The target is a bacterial antitoxin of the HicB family, part of a type II toxin-antitoxin system.

Target sequence: MQYTMVTEKSPGNYAAYAPDLPDCIATGATREETVWEMRRALAFHVESLREHGEPVPEPRCIATMVNVAAHARSIDHLVLQTRIESVAYRGK

Its site spans a set of strands, a loop containing D23 and I25, and a helix bearing R40, A41, F44 and H45. The binder is an 89-residue minibinder that meets this surface mainly through its second and third strands and second helix.

Starting binder: MTVRFDTLDEAIEFIRRIGRELEGRPVWAPVRMLYVTPQGERRRALVGVFDLRRKVTDEDILNLVYAVEFFKRLNKPKRSRFEVVLKRQ

All structures here are predictions, and every gain or loss in binding is a model's assessment of them, not a measurement. Each step alters the parent sequence, the best design up to that point.

## Step 1: R44E and L46F

With R44E and L46F, the design is predicted to bind worse. On strand 3, L46 makes backbone hydrogen bonds with target D23 and I25 while its side chain rests against C24, A41 and H45. Phenylalanine keeps the bonds but trades C24 and H45 for target F44. Binder position 44 remains peripheral.

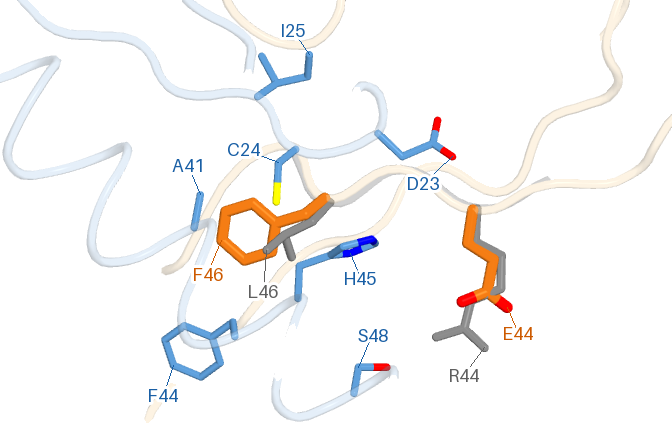
L46F and R44E near target D23, F44 and H45, with old side chains gray, new ones orange and target residues blue. Dashes in these pictures mark polar contacts in a single prediction; the description keeps to bonds found in a majority of the models.

## Step 2: N63T and L74V

N63T with L74V gives a poorer predicted binder. Both shorten side chains on helix 2. Threonine keeps the backbone hydrogen bond to target T27 but loses the bond to E33, and valine gives up a light touch on target Y17.

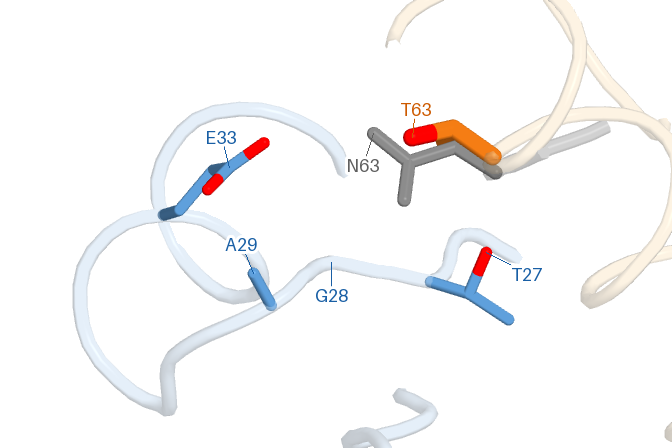
N63T beside target T27 and E33.

## Step 3: R44K and L46G

The R44K, L46G variant is predicted to bind far more weakly. Lysine, like arginine, only grazes target D23. Glycine preserves the backbone pairing but removes leucine's packing, and binder W28 and V49 lose target F44. The missing nonpolar bulk is the likelier cause.

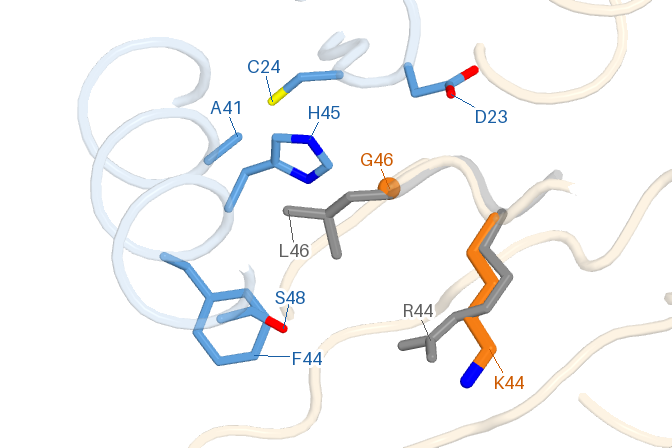
L46G and R44K with target D23, A41, F44 and H45.

## Step 4: Y66K and N75R

Y66K and N75R yield a better predicted binder. On helix 2, lysine lies against target N13 and T27 as tyrosine did, while arginine reaches target P22, where asparagine had no steady partner. That reach may help, though neither change is tested alone. Both enter the parent sequence.

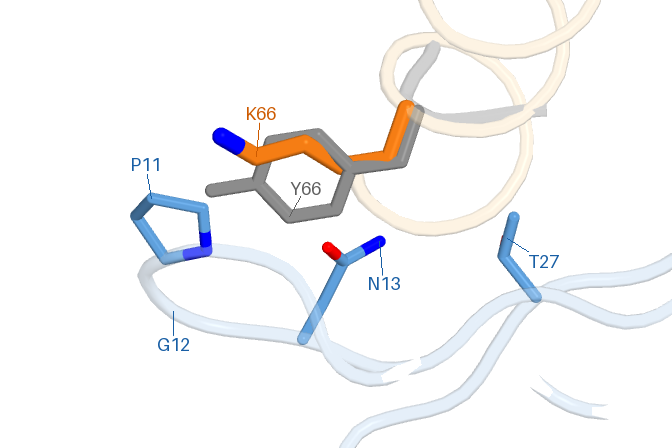
Y66K against target N13 and T27.

## Step 5: R44Q and L46V

R44Q and L46V make the design less likely to bind, by the model. Valine retains leucine's backbone bonds and its target neighbours A41, F44 and H45, and glutamine stays at the margin. The contacts do not explain the decline.

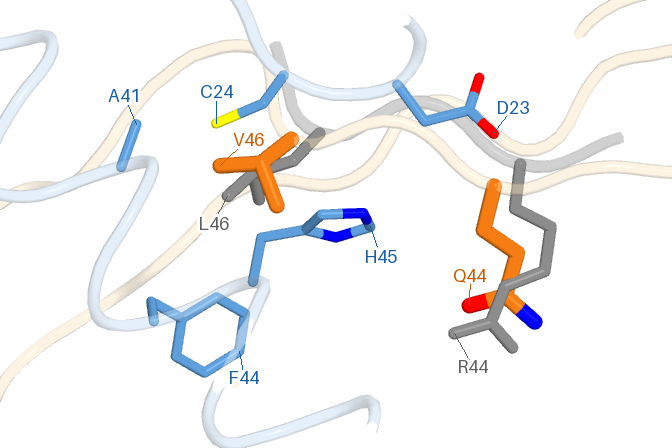
L46V and R44Q near target D23, A41, F44 and H45.

## Step 6: P30N and E59I

P30N with E59I is predicted to bind about as well as the parent sequence, which is retained. On strand 2, asparagine touches target F44 as proline did. Isoleucine removes a negative charge on helix 2 near target E33, but easing that repulsion brings no evident net benefit.

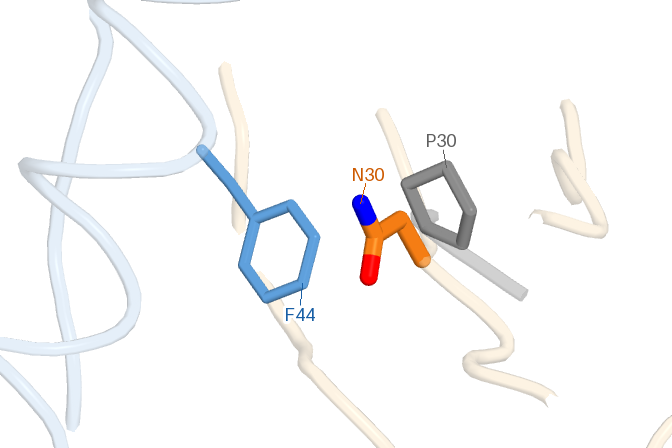
P30N next to target F44.

## Step 7: L46S and A67L

After L46S and A67L, the design is predicted to bind much worse. Serine hydrogen-bonds to target H45 but abandons A41 and F44, plausibly a poor trade on a nonpolar patch. L67 spreads over target I25, A26 and T27, while binder N63 loses its hydrogen bonds, perhaps through crowding.

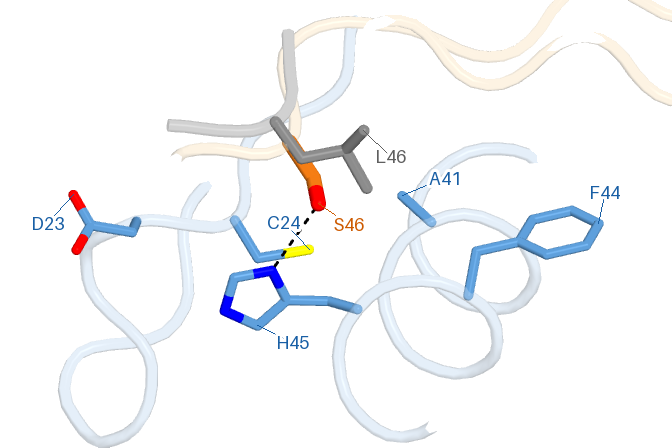
L46S facing target A41, F44 and H45.

## Step 8: K66F and R75G

K66F plus R75G is a poorer predicted binder. Phenylalanine keeps target N13 and T27, but glycine cannot reach P22, and binder V47 slips off target I25. Glycine may also destabilize helix 2.

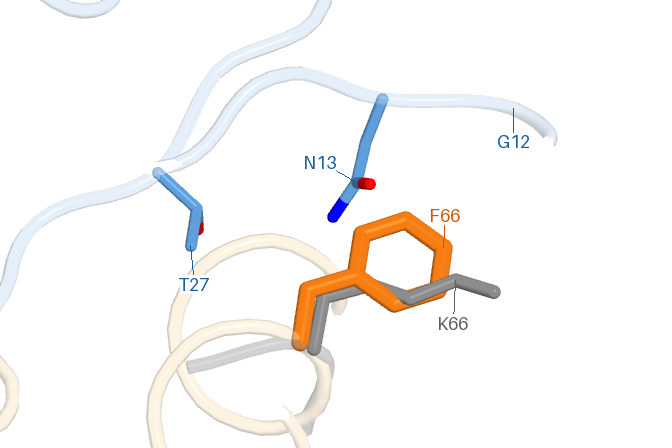
K66F alongside target N13 and T27.

## Step 9: R43Y and L46N

With R43Y and L46N, the design is far less likely to bind, by the model. Tyrosine forfeits strand 3's salt bridge with target D23. Asparagine maintains the backbone pairing but loses target F44 and brings a polar amide to a largely nonpolar spot. Either change could be costly.

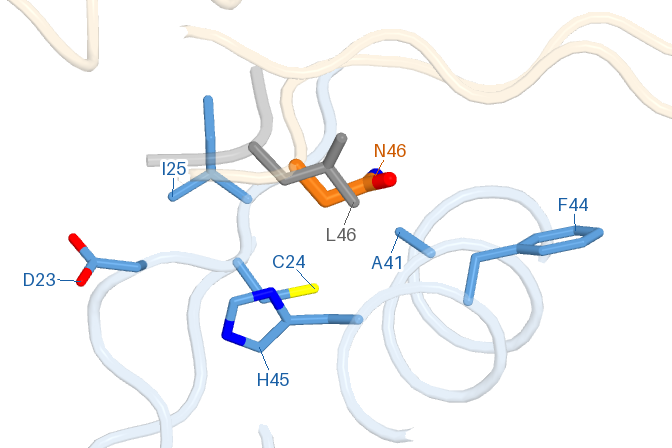
L46N among target I25, A41, F44 and H45.

## Step 10: G48R and N63Q

The G48R, N63Q variant is predicted to bind more tightly. Arginine extends from strand 3 to form a salt bridge with target E37, where glycine offered nothing. Glutamine, a carbon longer than asparagine, gives up target E33 but adds hydrogen bonds to N13, T27 and the backbone of G28, nestling against the latter two. Both changes may contribute, and both join the parent sequence.

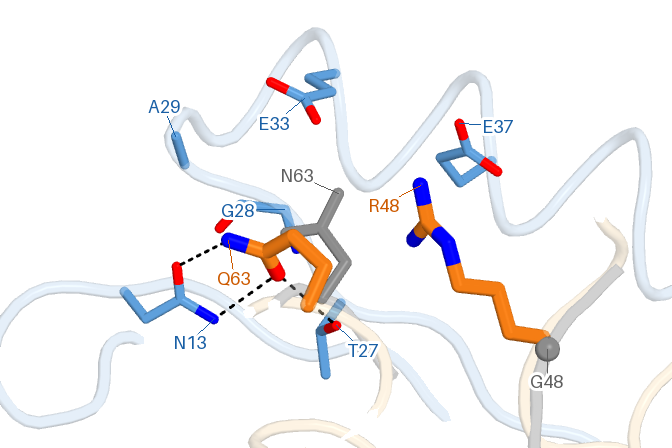
N63Q and G48R with target N13, T27, G28 and E37.

## Step 11: Q63K and R75E

Q63K and R75E produce a much poorer predicted binder. Lysine exchanges most of glutamine's hydrogen bonds for salt bridges with target E33 and E37. Glutamate loses the contact with target P22, and its charge may be unwelcome near the loop carrying D23.

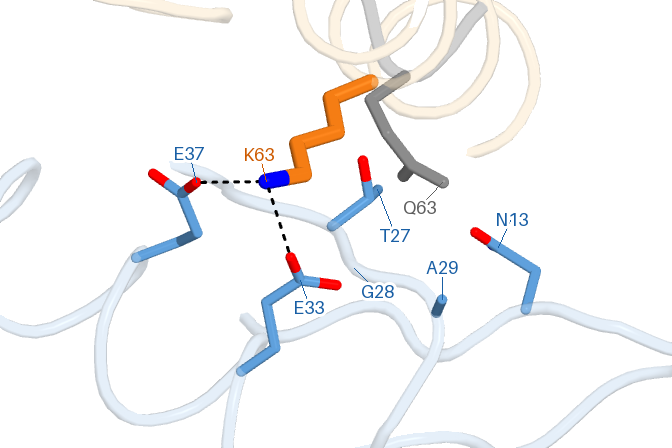
Q63K near target T27, E33 and E37.

## Step 12: V49G and L74V

V49G with L74V is predicted to bind more weakly. Glycine on strand 3 loses both the backbone hydrogen bond to target R40 and the packing against F44, while V74 falls short of target Y17. Each change strips away nonpolar contact.

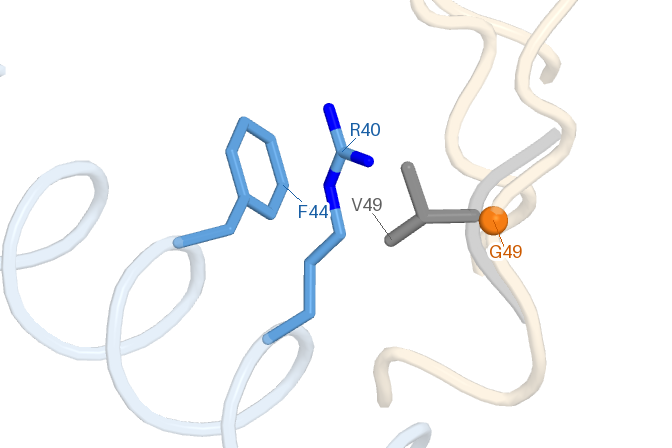
V49G beside target R40 and F44.

## Step 13: Y35P and F71H

Y35P and F71H leave the design less likely to bind, by the model. Proline removes tyrosine's hydrogen bond and packing with target D23, and may distort strand 2. Histidine on helix 2 still meets target I25, but is a more polar partner for it.

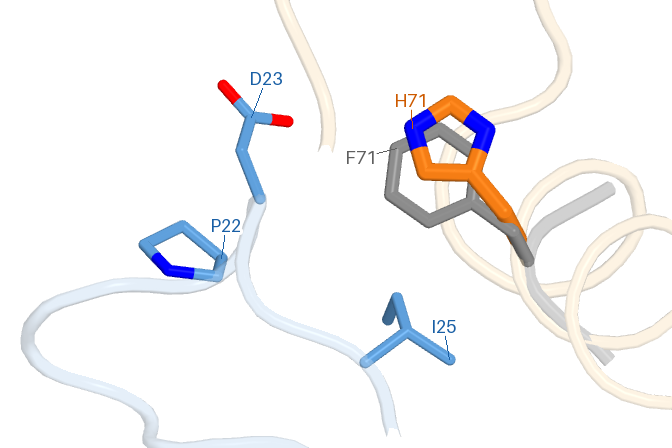
F71H near target P22, D23 and I25.

## Step 14: E59D and Q63K

E59D and Q63K leave predicted binding essentially unchanged, so the parent sequence stands. Aspartate sits near the like charge of target E33, while lysine again bridges to E33 and E37. Those bridges may offset glutamine's lost hydrogen bonds, which suggests that R75E was the main liability in step 11.

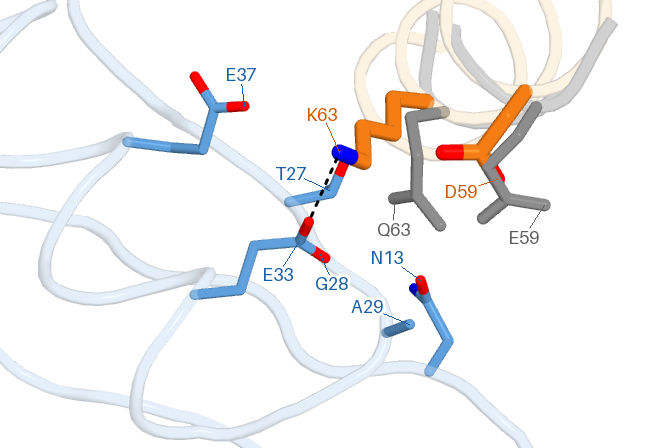
Q63K and E59D with target T27, E33 and E37.

## Step 15: A45Y and R75W

The A45Y, R75W design is predicted to bind far worse. A45, on strand 3, sits against target D23. Tyrosine there also reaches target P22, but binder Y35 loses its hold on D23, possibly displaced by the new ring. W75 finds no lasting contact.

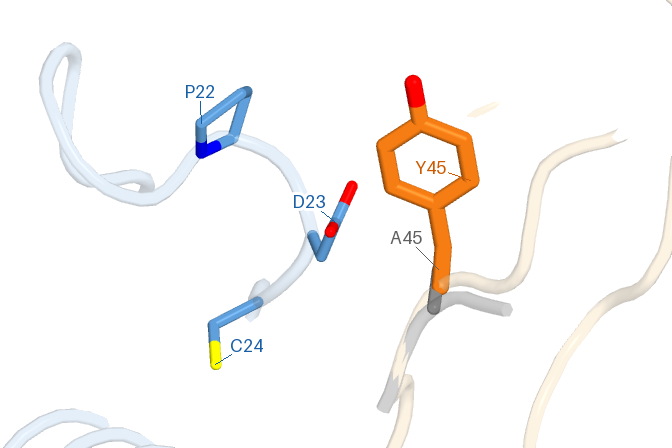
A45Y against target P22 and D23.

## Step 16: A45R and A67T

A45R with A67T is much less likely to bind, by the model. In the parent sequence, A45 abuts target D23, and A67 brushes target I25 and T27. The variant cannot be placed reliably, so crowding by the larger side chains is only a conjecture.

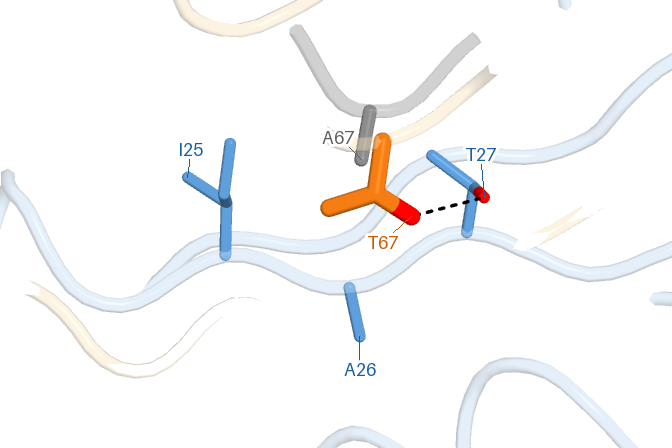
A67T with target I25, A26 and T27.

## Step 17: L46K and F70A

L46K and F70A give a design predicted to bind worse. Lysine keeps the backbone pairing and target F44 but loses A41 and H45. On helix 2, alanine only skims the surface where F70 covered target A15, Y17 and I25.

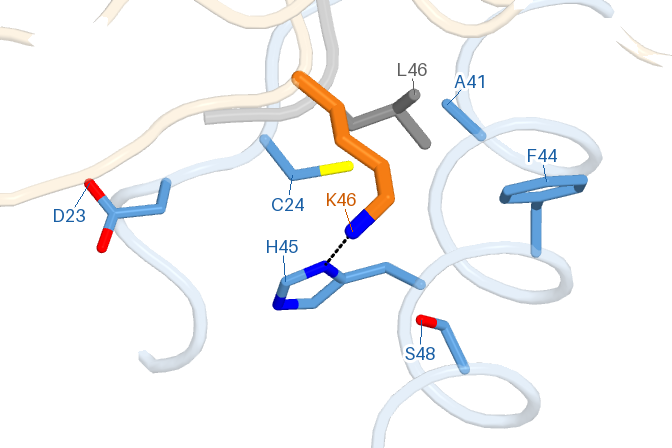
L46K facing target A41, F44 and H45.

## Step 18: R44V and A45F

R44V plus A45F is predicted to bind much more weakly. Valine stays peripheral. Phenylalanine contacts target D23 and I25, but binder Y35 and R43 no longer pack against that aspartate, again suggesting that bulk at position 45 disturbs its neighbours.

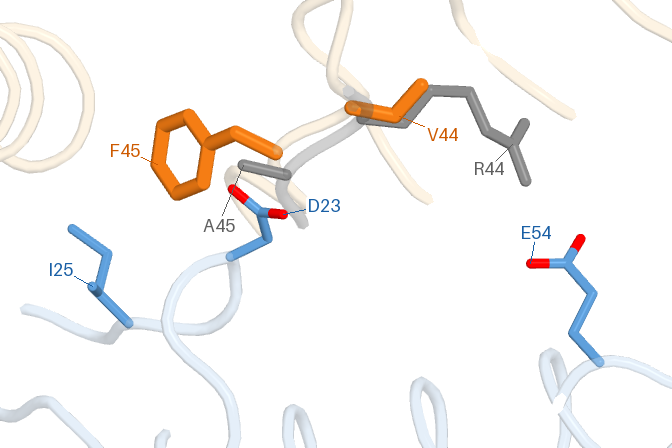
A45F and R44V near target D23 and I25.

## Step 19: A45H and Q63S

A45H and Q63S make a far poorer predicted binder. No dependable arrangement of the complex emerges, so the new contacts are unknown. Histidine may crowd target D23, and serine is probably too short to reproduce glutamine's bonds to target N13, T27 and G28.

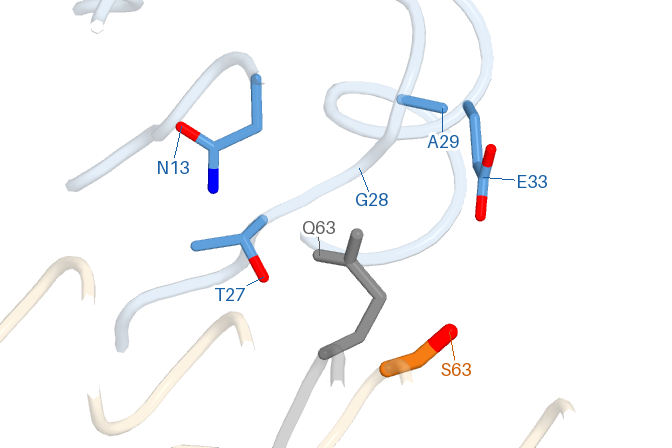
Q63S with target N13, T27 and G28.

## What the predictions favor

The best design is that of step 10, carrying G48R, N63Q, Y66K and N75R. It is predicted to bind far better than the start, with a confidently modelled interface.

Final binder: MTVRFDTLDEAIEFIRRIGRELEGRPVWAPVRMLYVTPQGERRRALVRVFDLRRKVTDEDILQLVKAVEFFKRLRKPKRSRFEVVLKRQ

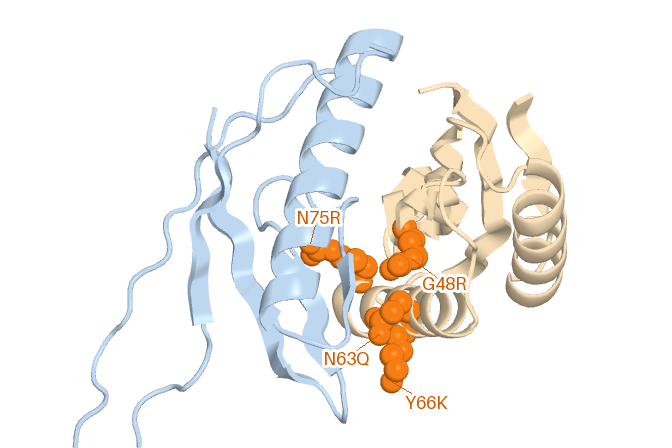
The final complex, with the target pale blue, the binder pale orange and side chains that differ from the start as orange spheres.

The predictions favor a binder strand that pairs with the target backbone at D23 and I25 and presents nonpolar side chains, L46 and V49, to the helix around target F44. Backbone pairing alone seems insufficient, since it survives every replacement of L46 while all those variants fare worse, especially the ones with glycine, serine or asparagine. Around target D23, the preferred arrangement is a small A45, a hydrogen-bonding Y35 and a positive R43. Farther along the strand, R48 complements target E37.

On helix 2, the model favors a long polar side chain at 63, glutamine or possibly lysine, and large nonpolar residues at 70, 71 and 74 over the target's A15, Y17 and I25 patch. It also favors K66 together with an R75 that reaches target P22.

Because the changes come in pairs, individual preferences remain inferences. The predictions argue against bulk at binder position 45, small or polar residues at 46, proline at 35, trimming the nonpolar contacts, and giving up arginine at 43 or 75.